Target, the N-terminal domain-containing type II secretion system protein GspE from Actinomycetota (possibly a single domain of it): MTEPMRLGDPIPVHLRQKPRLQLGELLIEKGLITPTQLGEALTERREHGGLLGEALVRLGFVFEDELARTLAEQAGVPFVNLDANSVDRYAAGTLPRSLGESLPALPVRFAREGGLVVAVADPTDETLLPQLQTAISCPIVLMVAAASSIRNIWRSFPAVA

Starting design, a 68-residue minibinder: MSEEERRTIAEIQALYNELLANPDDERLQERFKEFMKRVEPSSPRLKRAKKKAARKVEELYERARRRR

The two are predicted to dock like this:
């Protein structure tokens, strides 16, 4: 048998290629949106671009924490409510602020086995891991947090002169 | 959707996120209550967003009470 996957191991590429339409279906199944609301969000996305989850939030159909929990469920990755006081500033410092805000992504602590625990907003984003690895060469353990929580924590850090 | 509508929905989201982080903070609770009084539901979408936020916040307060 193969080695068991570590908690938060990077999601294999073939699993991350699952259709994004599953997000809308999961949200309907959880009773968080209706099919009519999904249709409105798909139209909004076609007209203004971006991701389905972003359109749902902009239209007020879901809250970011509801979205993040559903994305975590879809990817089989833990969800966390981030608290700035529990973030290891040395871990966060491994990722440039500009990249952390744009992904968004936030290294929150070092893992016991010598990797880095990184909170991300969308673990199904295929561009995520390559971008993180431009700055992080050690193993990455993923968790999911709301995009605004990640960005707010970055903003809470003192400005670098 | 109007720009005013987008701003109002974004502010509802932001206040909810603050309460999620600090559900027992009485100043945040009062800020949310006062803000929601000022939100005039000018559209069906804003009316629904306002109603959902009120429900989500009440659920949040109930969970916080049970933890005490």
């Amino acid at each position: 048998m193969t080695e068991p996957m570590r908690l938060g191991d990077p999601i294999p590429v073939h699993l991350r290629q699952k259709p994004r339409l599953q997000l809308g279906e999961l949200l309907i199944e959880k009773g968080l949106i209706t099919p009519t609301q999904l249709g409105e969000a798909l139209t909004e996305r076609r007209e203004h671009g971006g991701l389905l989850g972003e359109a749902l939030v902009r239209l007020g159909f879901v809250f970011e924490d509801e979205l993040a929990r559903t994305l975590a469920e879809q990817a089989g990755v833990p969800f966390v409510n981030l608290d700035a006081n529990s973030v290891d500033r040395y871990a966060a410092g491994t990722l440039p602020r500009s990249l952390g805000e744009s992904l968004p992504a936030l290294p929150v602590r070092f893992a016991r086995e010598g990797g880095l625990v990184v909170a991300v907003a969308d673990p199904t984003d295929e561009t995520l891991l390559p971008q993180l690895q431009t700055a992080i060469s050690c193993p990455i353990v993923l968790m999911v947090a709301a995009a605004s929580s990640i960005r707010n924590i970055w903003r809470s850090f003192p400005a670098v002169a | 959707m109007s720009e005013e509508e987008r701003r109002t929905i974004a502010e509802i989201q932001a206040l909810y996120n603050e309460l999620l982080a600090n559900p027992d903070d009485e100043r945040l609770q009062e800020r949310f209550k006062e803000f929601m009084k000022r939100v005039e539901p000018s559209s069906p979408r804003l009316k629904r967003a306002k109603k959902k936020a009120a429900r989500k916040v009440e659920e949040l307060y109930e969970r916080a009470r049970r933890r005490r």

The site centred on the target's Gly60–Phe63 loop and the acidic Glu64, Asp65 and Glu66 that follow it. The binder met this surface with its first and third helices. All structures and outcomes described here were computed, and none was measured in an experiment.

## Design 1: Gln13 to Arg

Changing binder Gln13 to Arg was predicted to be neutral, so the starting design stayed. The glutamine, in the first helix, had hydrogen-bonded to the backbone of target Val62 and Glu64 and rested against Phe63. In a different pose, arginine lay along target Gly60 through Phe63 and bonded to the Phe61 backbone, apparently an even trade.

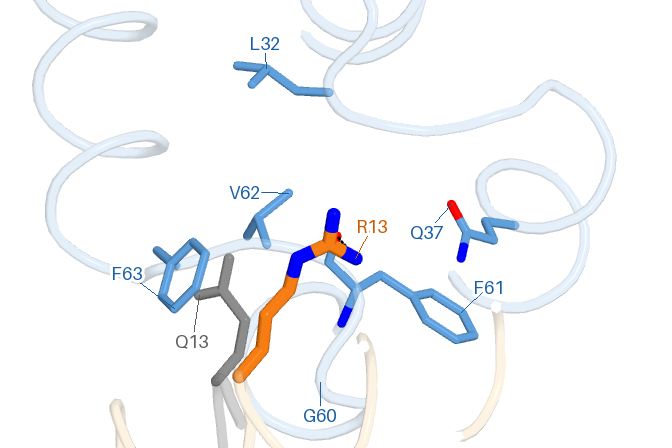
Gln13 (gray, old binder overlaid on the new pose) to Arg (orange), with target Gly60 through Phe63 (blue). Dashes in these pictures mark polar contacts in a single prediction; the text follows the consensus of the predictions, so the two can differ.

## Design 2: Gln13 to Leu, Ala49 to Ser

Predicted affinity decreased sharply with Gln13 to Leu and Ala49 to Ser. The binder could not be placed reliably. Leucine cannot make glutamine's side-chain hydrogen bonds, but serine also added polarity where binder Ala49 had grazed target Gly60, so neither could be blamed alone.

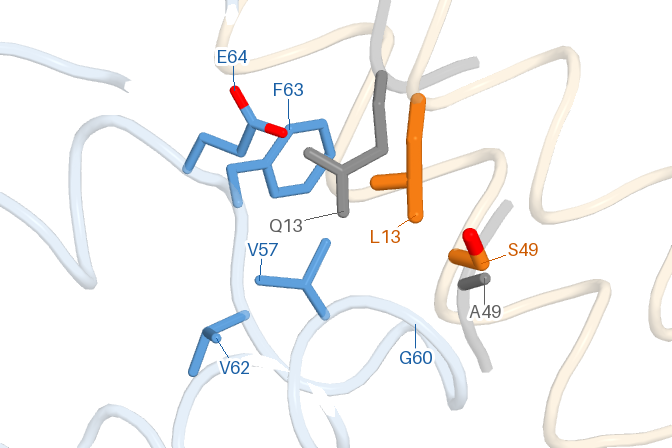
Gln13 to Leu and Ala49 to Ser, with target Gly60, Val62, Phe63 and Glu64.

## Design 3: Ile9 to Gln, Lys52 to Asn

Ile9 to Gln with Lys52 to Asn left predicted affinity about level, and neither was kept. As the pose shifted, binder position 9 moved from target Gly60 to Phe63. Asparagine gave up lysine's packing on target Phe63 and salt bridge to Glu66, but retained a hydrogen bond to the Phe61 backbone and added others to Gln37 and the Leu32 backbone, perhaps compensating.

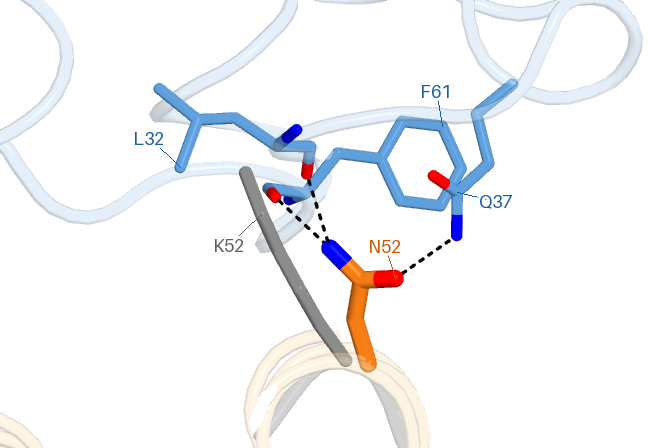
Lys52 to Asn, old binder overlaid on the new pose, with target Leu32, Gln37 and Phe61.

## Design 4: Ile9 to Asn, Leu20 to Ile

Together, Ile9 to Asn and Leu20 to Ile were predicted to be deleterious. Asparagine exchanged packing on target Gly60 for hydrogen bonds to the Val57 and Arg58 backbone. Binder Ile20 only brushed target Asp65, where leucine had packed, and binder Lys56 left target Phe63. The lost packing may have outweighed the new bonds.

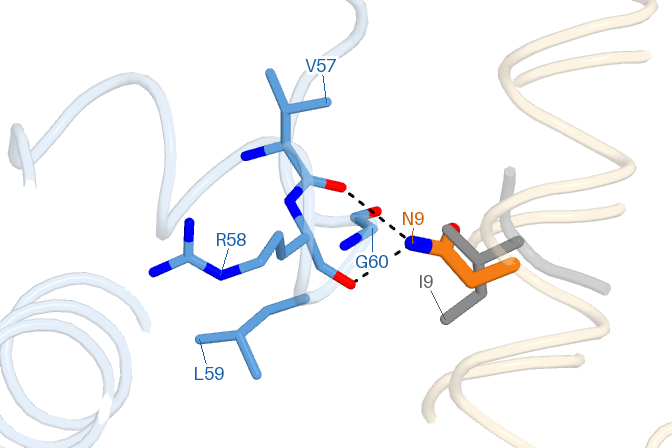
Ile9 to Asn, with target Val57 through Gly60.

## Design 5: Gln13 to Ala

With Gln13 to Ala, predicted affinity was much lower, and no dependable pose emerged. This lone substitution showed that the side chain mattered: a methyl group cannot hydrogen-bond to the target backbone and probably covered too little of the loop.

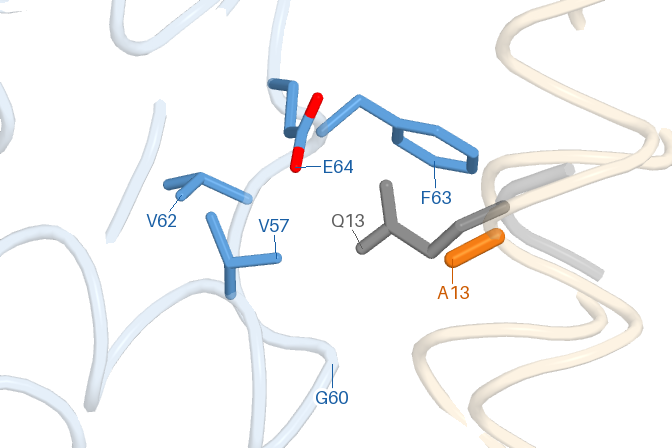
Gln13 to Ala, overlaid on the earlier pose, with target Val62, Phe63 and Glu64.

## Design 6: Ala49 to Gln, Ala53 to Tyr

Combining Ala49 to Gln and Ala53 to Tyr greatly decreased predicted affinity. These third-helix alanines had lain against the target loop, Ala49 just reaching target Gly60 and Ala53 meeting Phe63. Larger side chains may have crowded it, though the pose was too uncertain to tell.

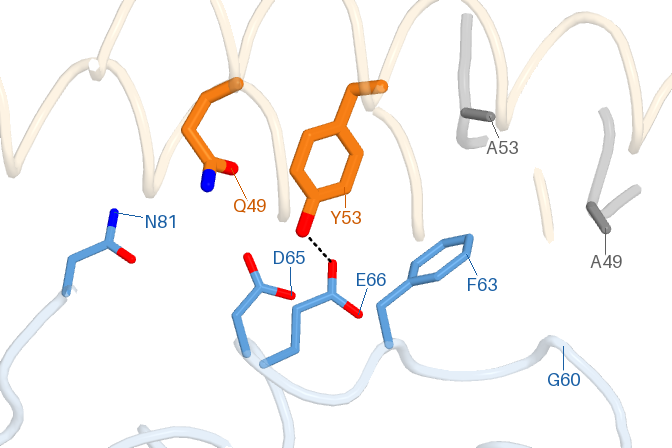
Ala49 to Gln and Ala53 to Tyr, with target Gly60, Phe63 and Glu66.

## Design 7: Ile9 to Met, Asn17 to His

Ile9 to Met plus Asn17 to His was predicted to be strongly deleterious. Isoleucine had contacted target Gly60, and asparagine had hydrogen-bonded to target Ser148. A histidine ring might have fitted that polar spot poorly, but no reliable pose was available and the two effects were not separated.

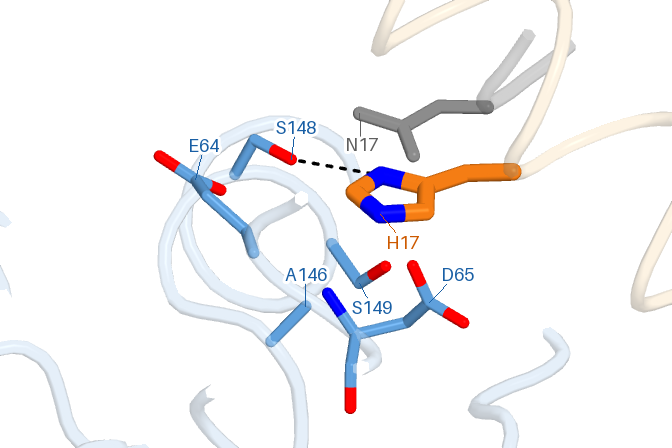
Asn17 to His, with target Glu64, Asp65 and Ser148.

## Design 8: Gln13 to Met

Predicted affinity decreased on changing Gln13 to Met. Methionine leaned on target Gly60 and Phe63 without glutamine's bonds to the backbone, and binder Ile12 lost contact with target Phe63. The new packing seemingly did not repay those losses.

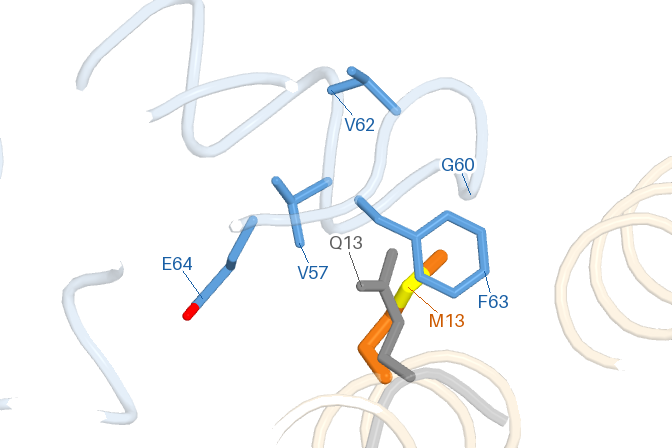
Gln13 to Met, with target Gly60, Val62, Phe63 and Glu64.

## Design 9: Tyr16 to Asn, Arg45 to Lys

Tyr16 to Asn and Arg45 to Lys gave far lower predicted affinity and no trustworthy pose. Tyrosine had covered target Phe63 and Asp65 and hydrogen-bonded to the latter, while arginine had paired with target Glu40 and touched Leu59. Lysine preserved the charge, making the lost ring the likelier, though unproven, cause.

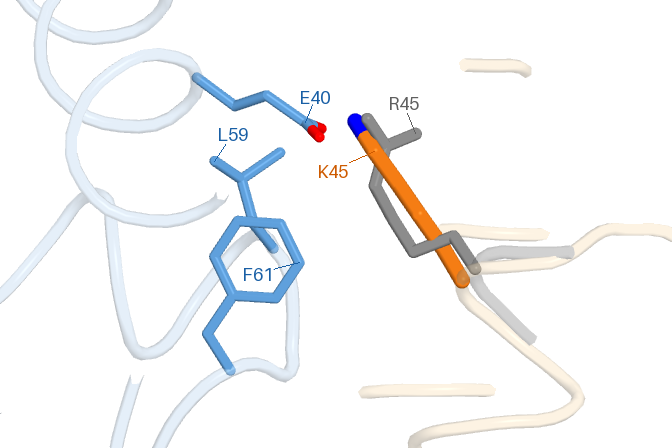
Arg45 to Lys, overlaid on the earlier pose, with target Glu40, Leu59 and Phe61.

## Design 10: Arg6 to Gln, Ile9 to Leu

The pair Arg6 to Gln and Ile9 to Leu lowered predicted affinity. Binder position 6 had no persistent target contact before or after, and leucine met target Gly60 as isoleucine had. The contacts did not explain the decrease.

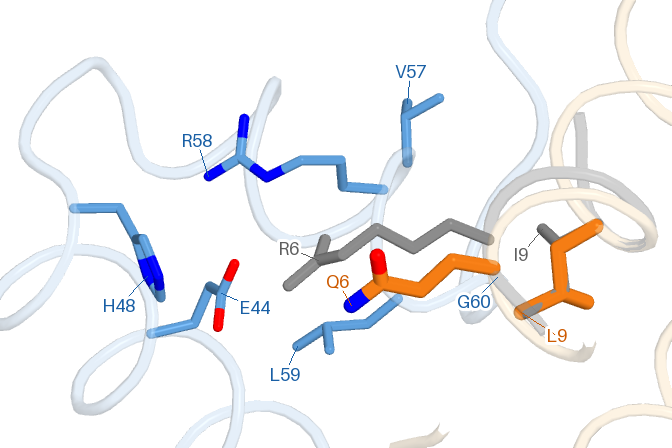
Arg6 to Gln and Ile9 to Leu, with target Glu44, Leu59 and Gly60.

## Design 11: Lys37 to Asp, Lys52 to Arg

Predicted affinity increased with Lys37 to Asp and Lys52 to Arg, making this the best design so far. Binder position 37, in the second helix, made no lasting target contact in either form. Arginine kept lysine's packing on target Phe63 and salt bridge to Glu66 but lost its bond to the Phe61 backbone. Its flat, charged end may suit an aromatic ring beside an acid, although neither substitution was tested alone. Both were carried forward.

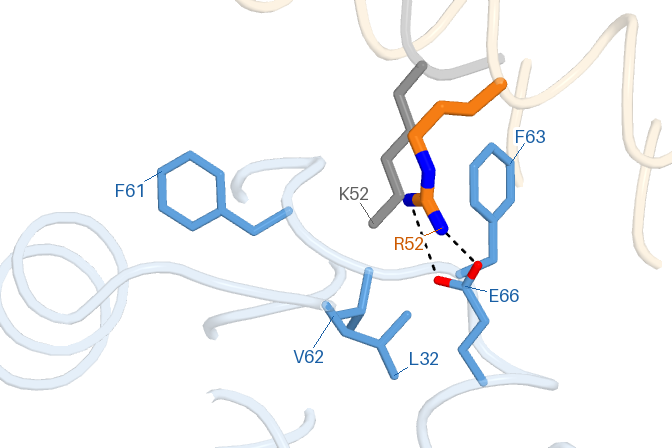
Lys52 to Arg, with target Phe61, Phe63 and Glu66.

## Design 12: Ile9 to Met, Tyr16 to Arg

Against the new best design, Ile9 to Met with Tyr16 to Arg was predicted to be highly deleterious. The pose became uncertain. Isoleucine had touched target Leu59 and Gly60, and tyrosine had engaged Phe63 and Asp65. A positive charge near that acid may have been no substitute for the ring, though methionine could also have contributed.

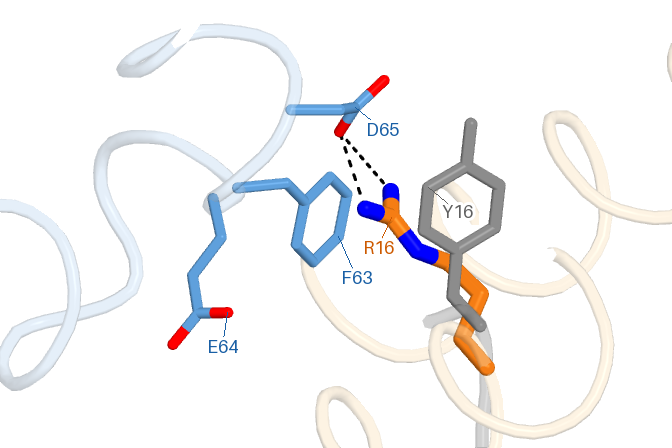
Tyr16 to Arg, with target Phe63, Glu64 and Asp65.

## Design 13: Met1 to Thr, Ala21 to His

Met1 to Thr and Ala21 to His brought a steep decrease in predicted affinity. Alanine had skimmed target Leu82 and Ala84, whereas histidine packed against and hydrogen-bonded to Ser149 and Asn152. However, threonine lost methionine's contact with target Leu59, and binder Asn17 lost a hydrogen bond to target Glu64. These exchanges did not clearly account for so large a drop.

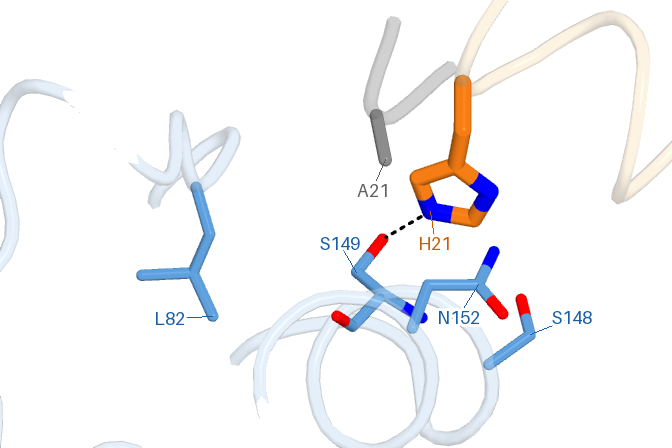
Ala21 to His, with target Leu82, Ser149 and Asn152.

## Design 14: Met1 to Val, Ile9 to Tyr

Predicted affinity was far lower after Met1 to Val and Ile9 to Tyr. Both original residues had rested on target Leu59, and isoleucine also on Gly60. Valine may have been too short or tyrosine too bulky, but there was no credible pose to examine.

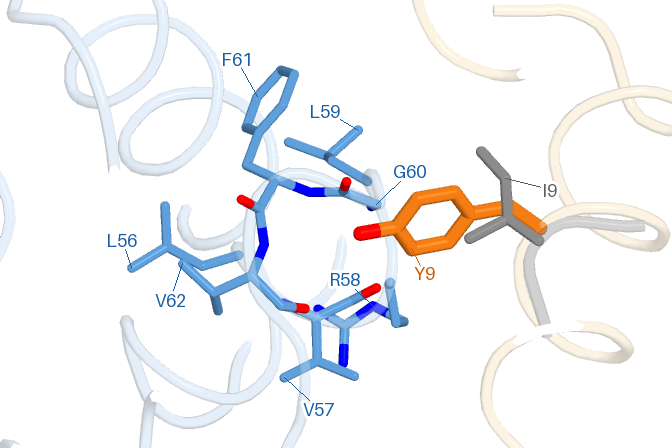
Ile9 to Tyr, overlaid on the earlier pose, with target Leu56 through Val62.

## Design 15: Gln13 to Ile, Glu18 to Asp

Gln13 to Ile with Glu18 to Asp was predicted to be beneficial, and both entered the best design so far. Glutamine, by now bonded to the backbone of target Val57 and Val62, gave way to an isoleucine lying along Gly60 through Phe63. Binder position 18 lost its faint contact with target Asn152.

The pose shifted: binder Ala10 replaced Ile9 against target Gly60, and binder Asn17 bonded to the backbone of target Val62 and Glu64. Broad packing, with a neighbour taking over the hydrogen bonds, may explain why this design fared better than those with methionine or leucine at position 13. Isoleucine's own share was not isolated.

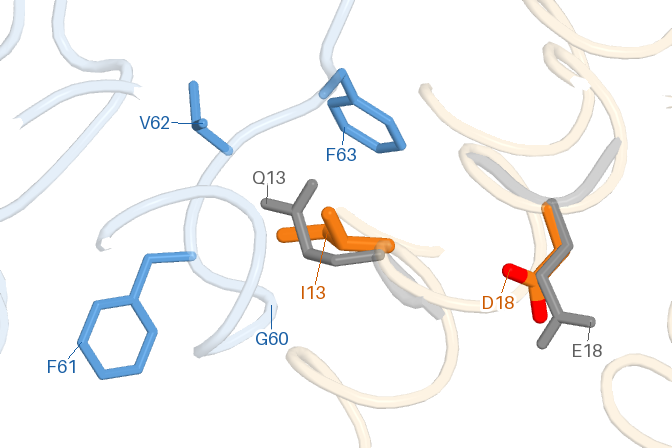
Gln13 to Ile and Glu18 to Asp, old binder overlaid on the new pose, with target Gly60 through Phe63.

## Design 16: Ile9 to Arg, Ala10 to Gly

Introducing Ile9 to Arg and Ala10 to Gly decreased predicted affinity. Binder position 9 stayed marginal, grazing target Leu32 and Phe61 instead of Gly60. Glycine removed the methyl group that had sat against target Gly60 and may also have loosened the helix.

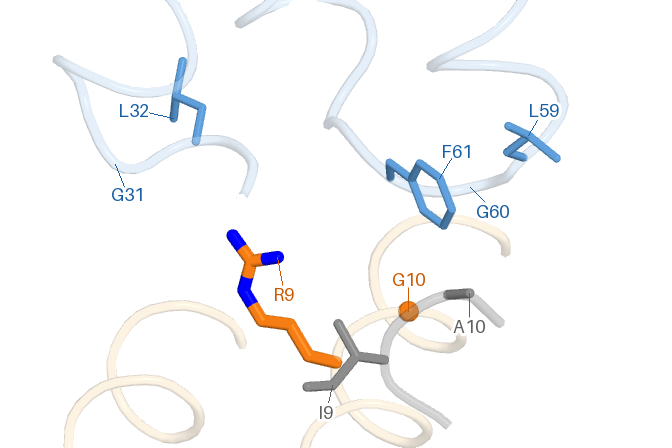
Ile9 to Arg and Ala10 to Gly, with target Leu32, Gly60 and Phe61.

## Design 17: Leu20 to Phe

Predicted affinity was higher with Leu20 to Phe, which was kept. Leucine, late in the first helix, had contacted target Glu64 and Asp65. Phenylalanine stayed against Asp65 and reached target Ala146, suggesting that its larger ring filled this edge of the site better.

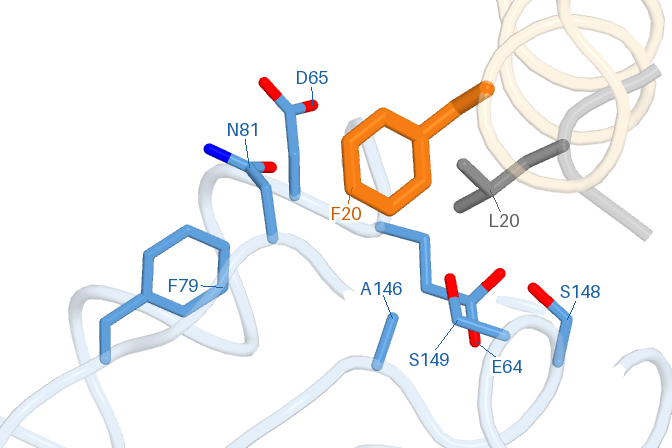
Leu20 to Phe, with target Glu64, Asp65 and Ala146.

## Design 18: Arg63 to His, Arg67 to Leu

Arg63 to His and Arg67 to Leu were together predicted to be neutral and were not adopted. Histidine removed a like-charge approach to target Arg69 and hydrogen-bonded to Asn81. Leucine remained against target Asp83 but lost arginine's bond to the Asn81 backbone. Gains and losses may have cancelled.

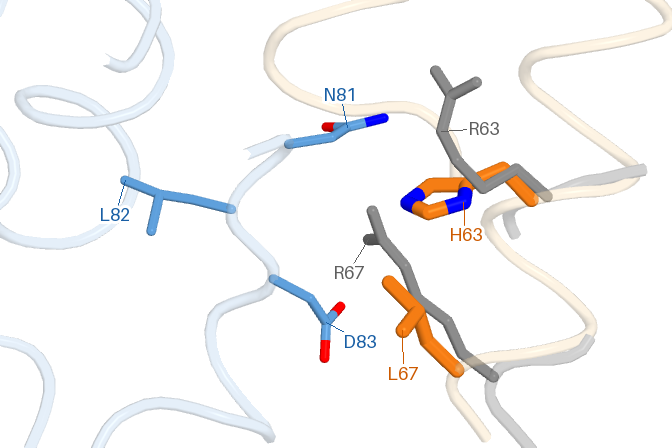
Arg63 to His and Arg67 to Leu, with target Asn81, Leu82 and Asp83.

## The final design and what the predictions favored

The best overall was design 17: MSEEERRTIAEIIALYNDLFANPDDERLQERFKEFMDRVEPSSPRLKRAKKRAARKVEELYERARRRR

It carried Gln13 to Ile, Glu18 to Asp, Leu20 to Phe, Lys37 to Asp and Lys52 to Arg. Its predicted affinity was far higher than that of the starting design, and its interface was modelled with confidence.

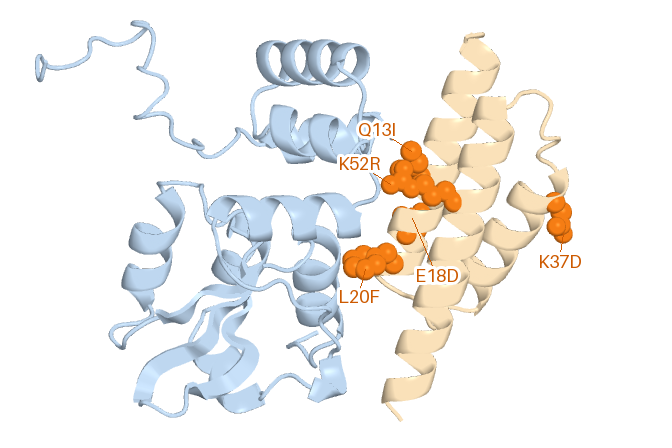
The final complex, with the target pale blue, the binder pale orange and the substituted side chains as orange spheres.

The predictions favored a binder that surrounded target Phe63 while satisfying the nearby backbone and acids. On the binder's first helix, that meant isoleucine at 13 along the loop, tyrosine at 16 across target Phe63 and Asp65, asparagine at 17 for backbone hydrogen bonds, and phenylalanine at 20 reaching target Ala146. On the third helix, it meant a small residue at 53 and long, positive side chains at 52 and 56, lying on target Phe63 and pairing with Glu66. Binder Asp18 and Asp37 arrived with other substitutions and had no established role.

The predictions disfavored alanine or methionine at binder position 13. Paired substitutions also argued, less directly, against replacing Tyr16, enlarging Ala49 and Ala53, placing histidine at 17 or 21, or putting glycine at 10. No design altered at position 9 had higher predicted affinity, and new hydrogen bonds did not ensure a gain when existing packing was lost.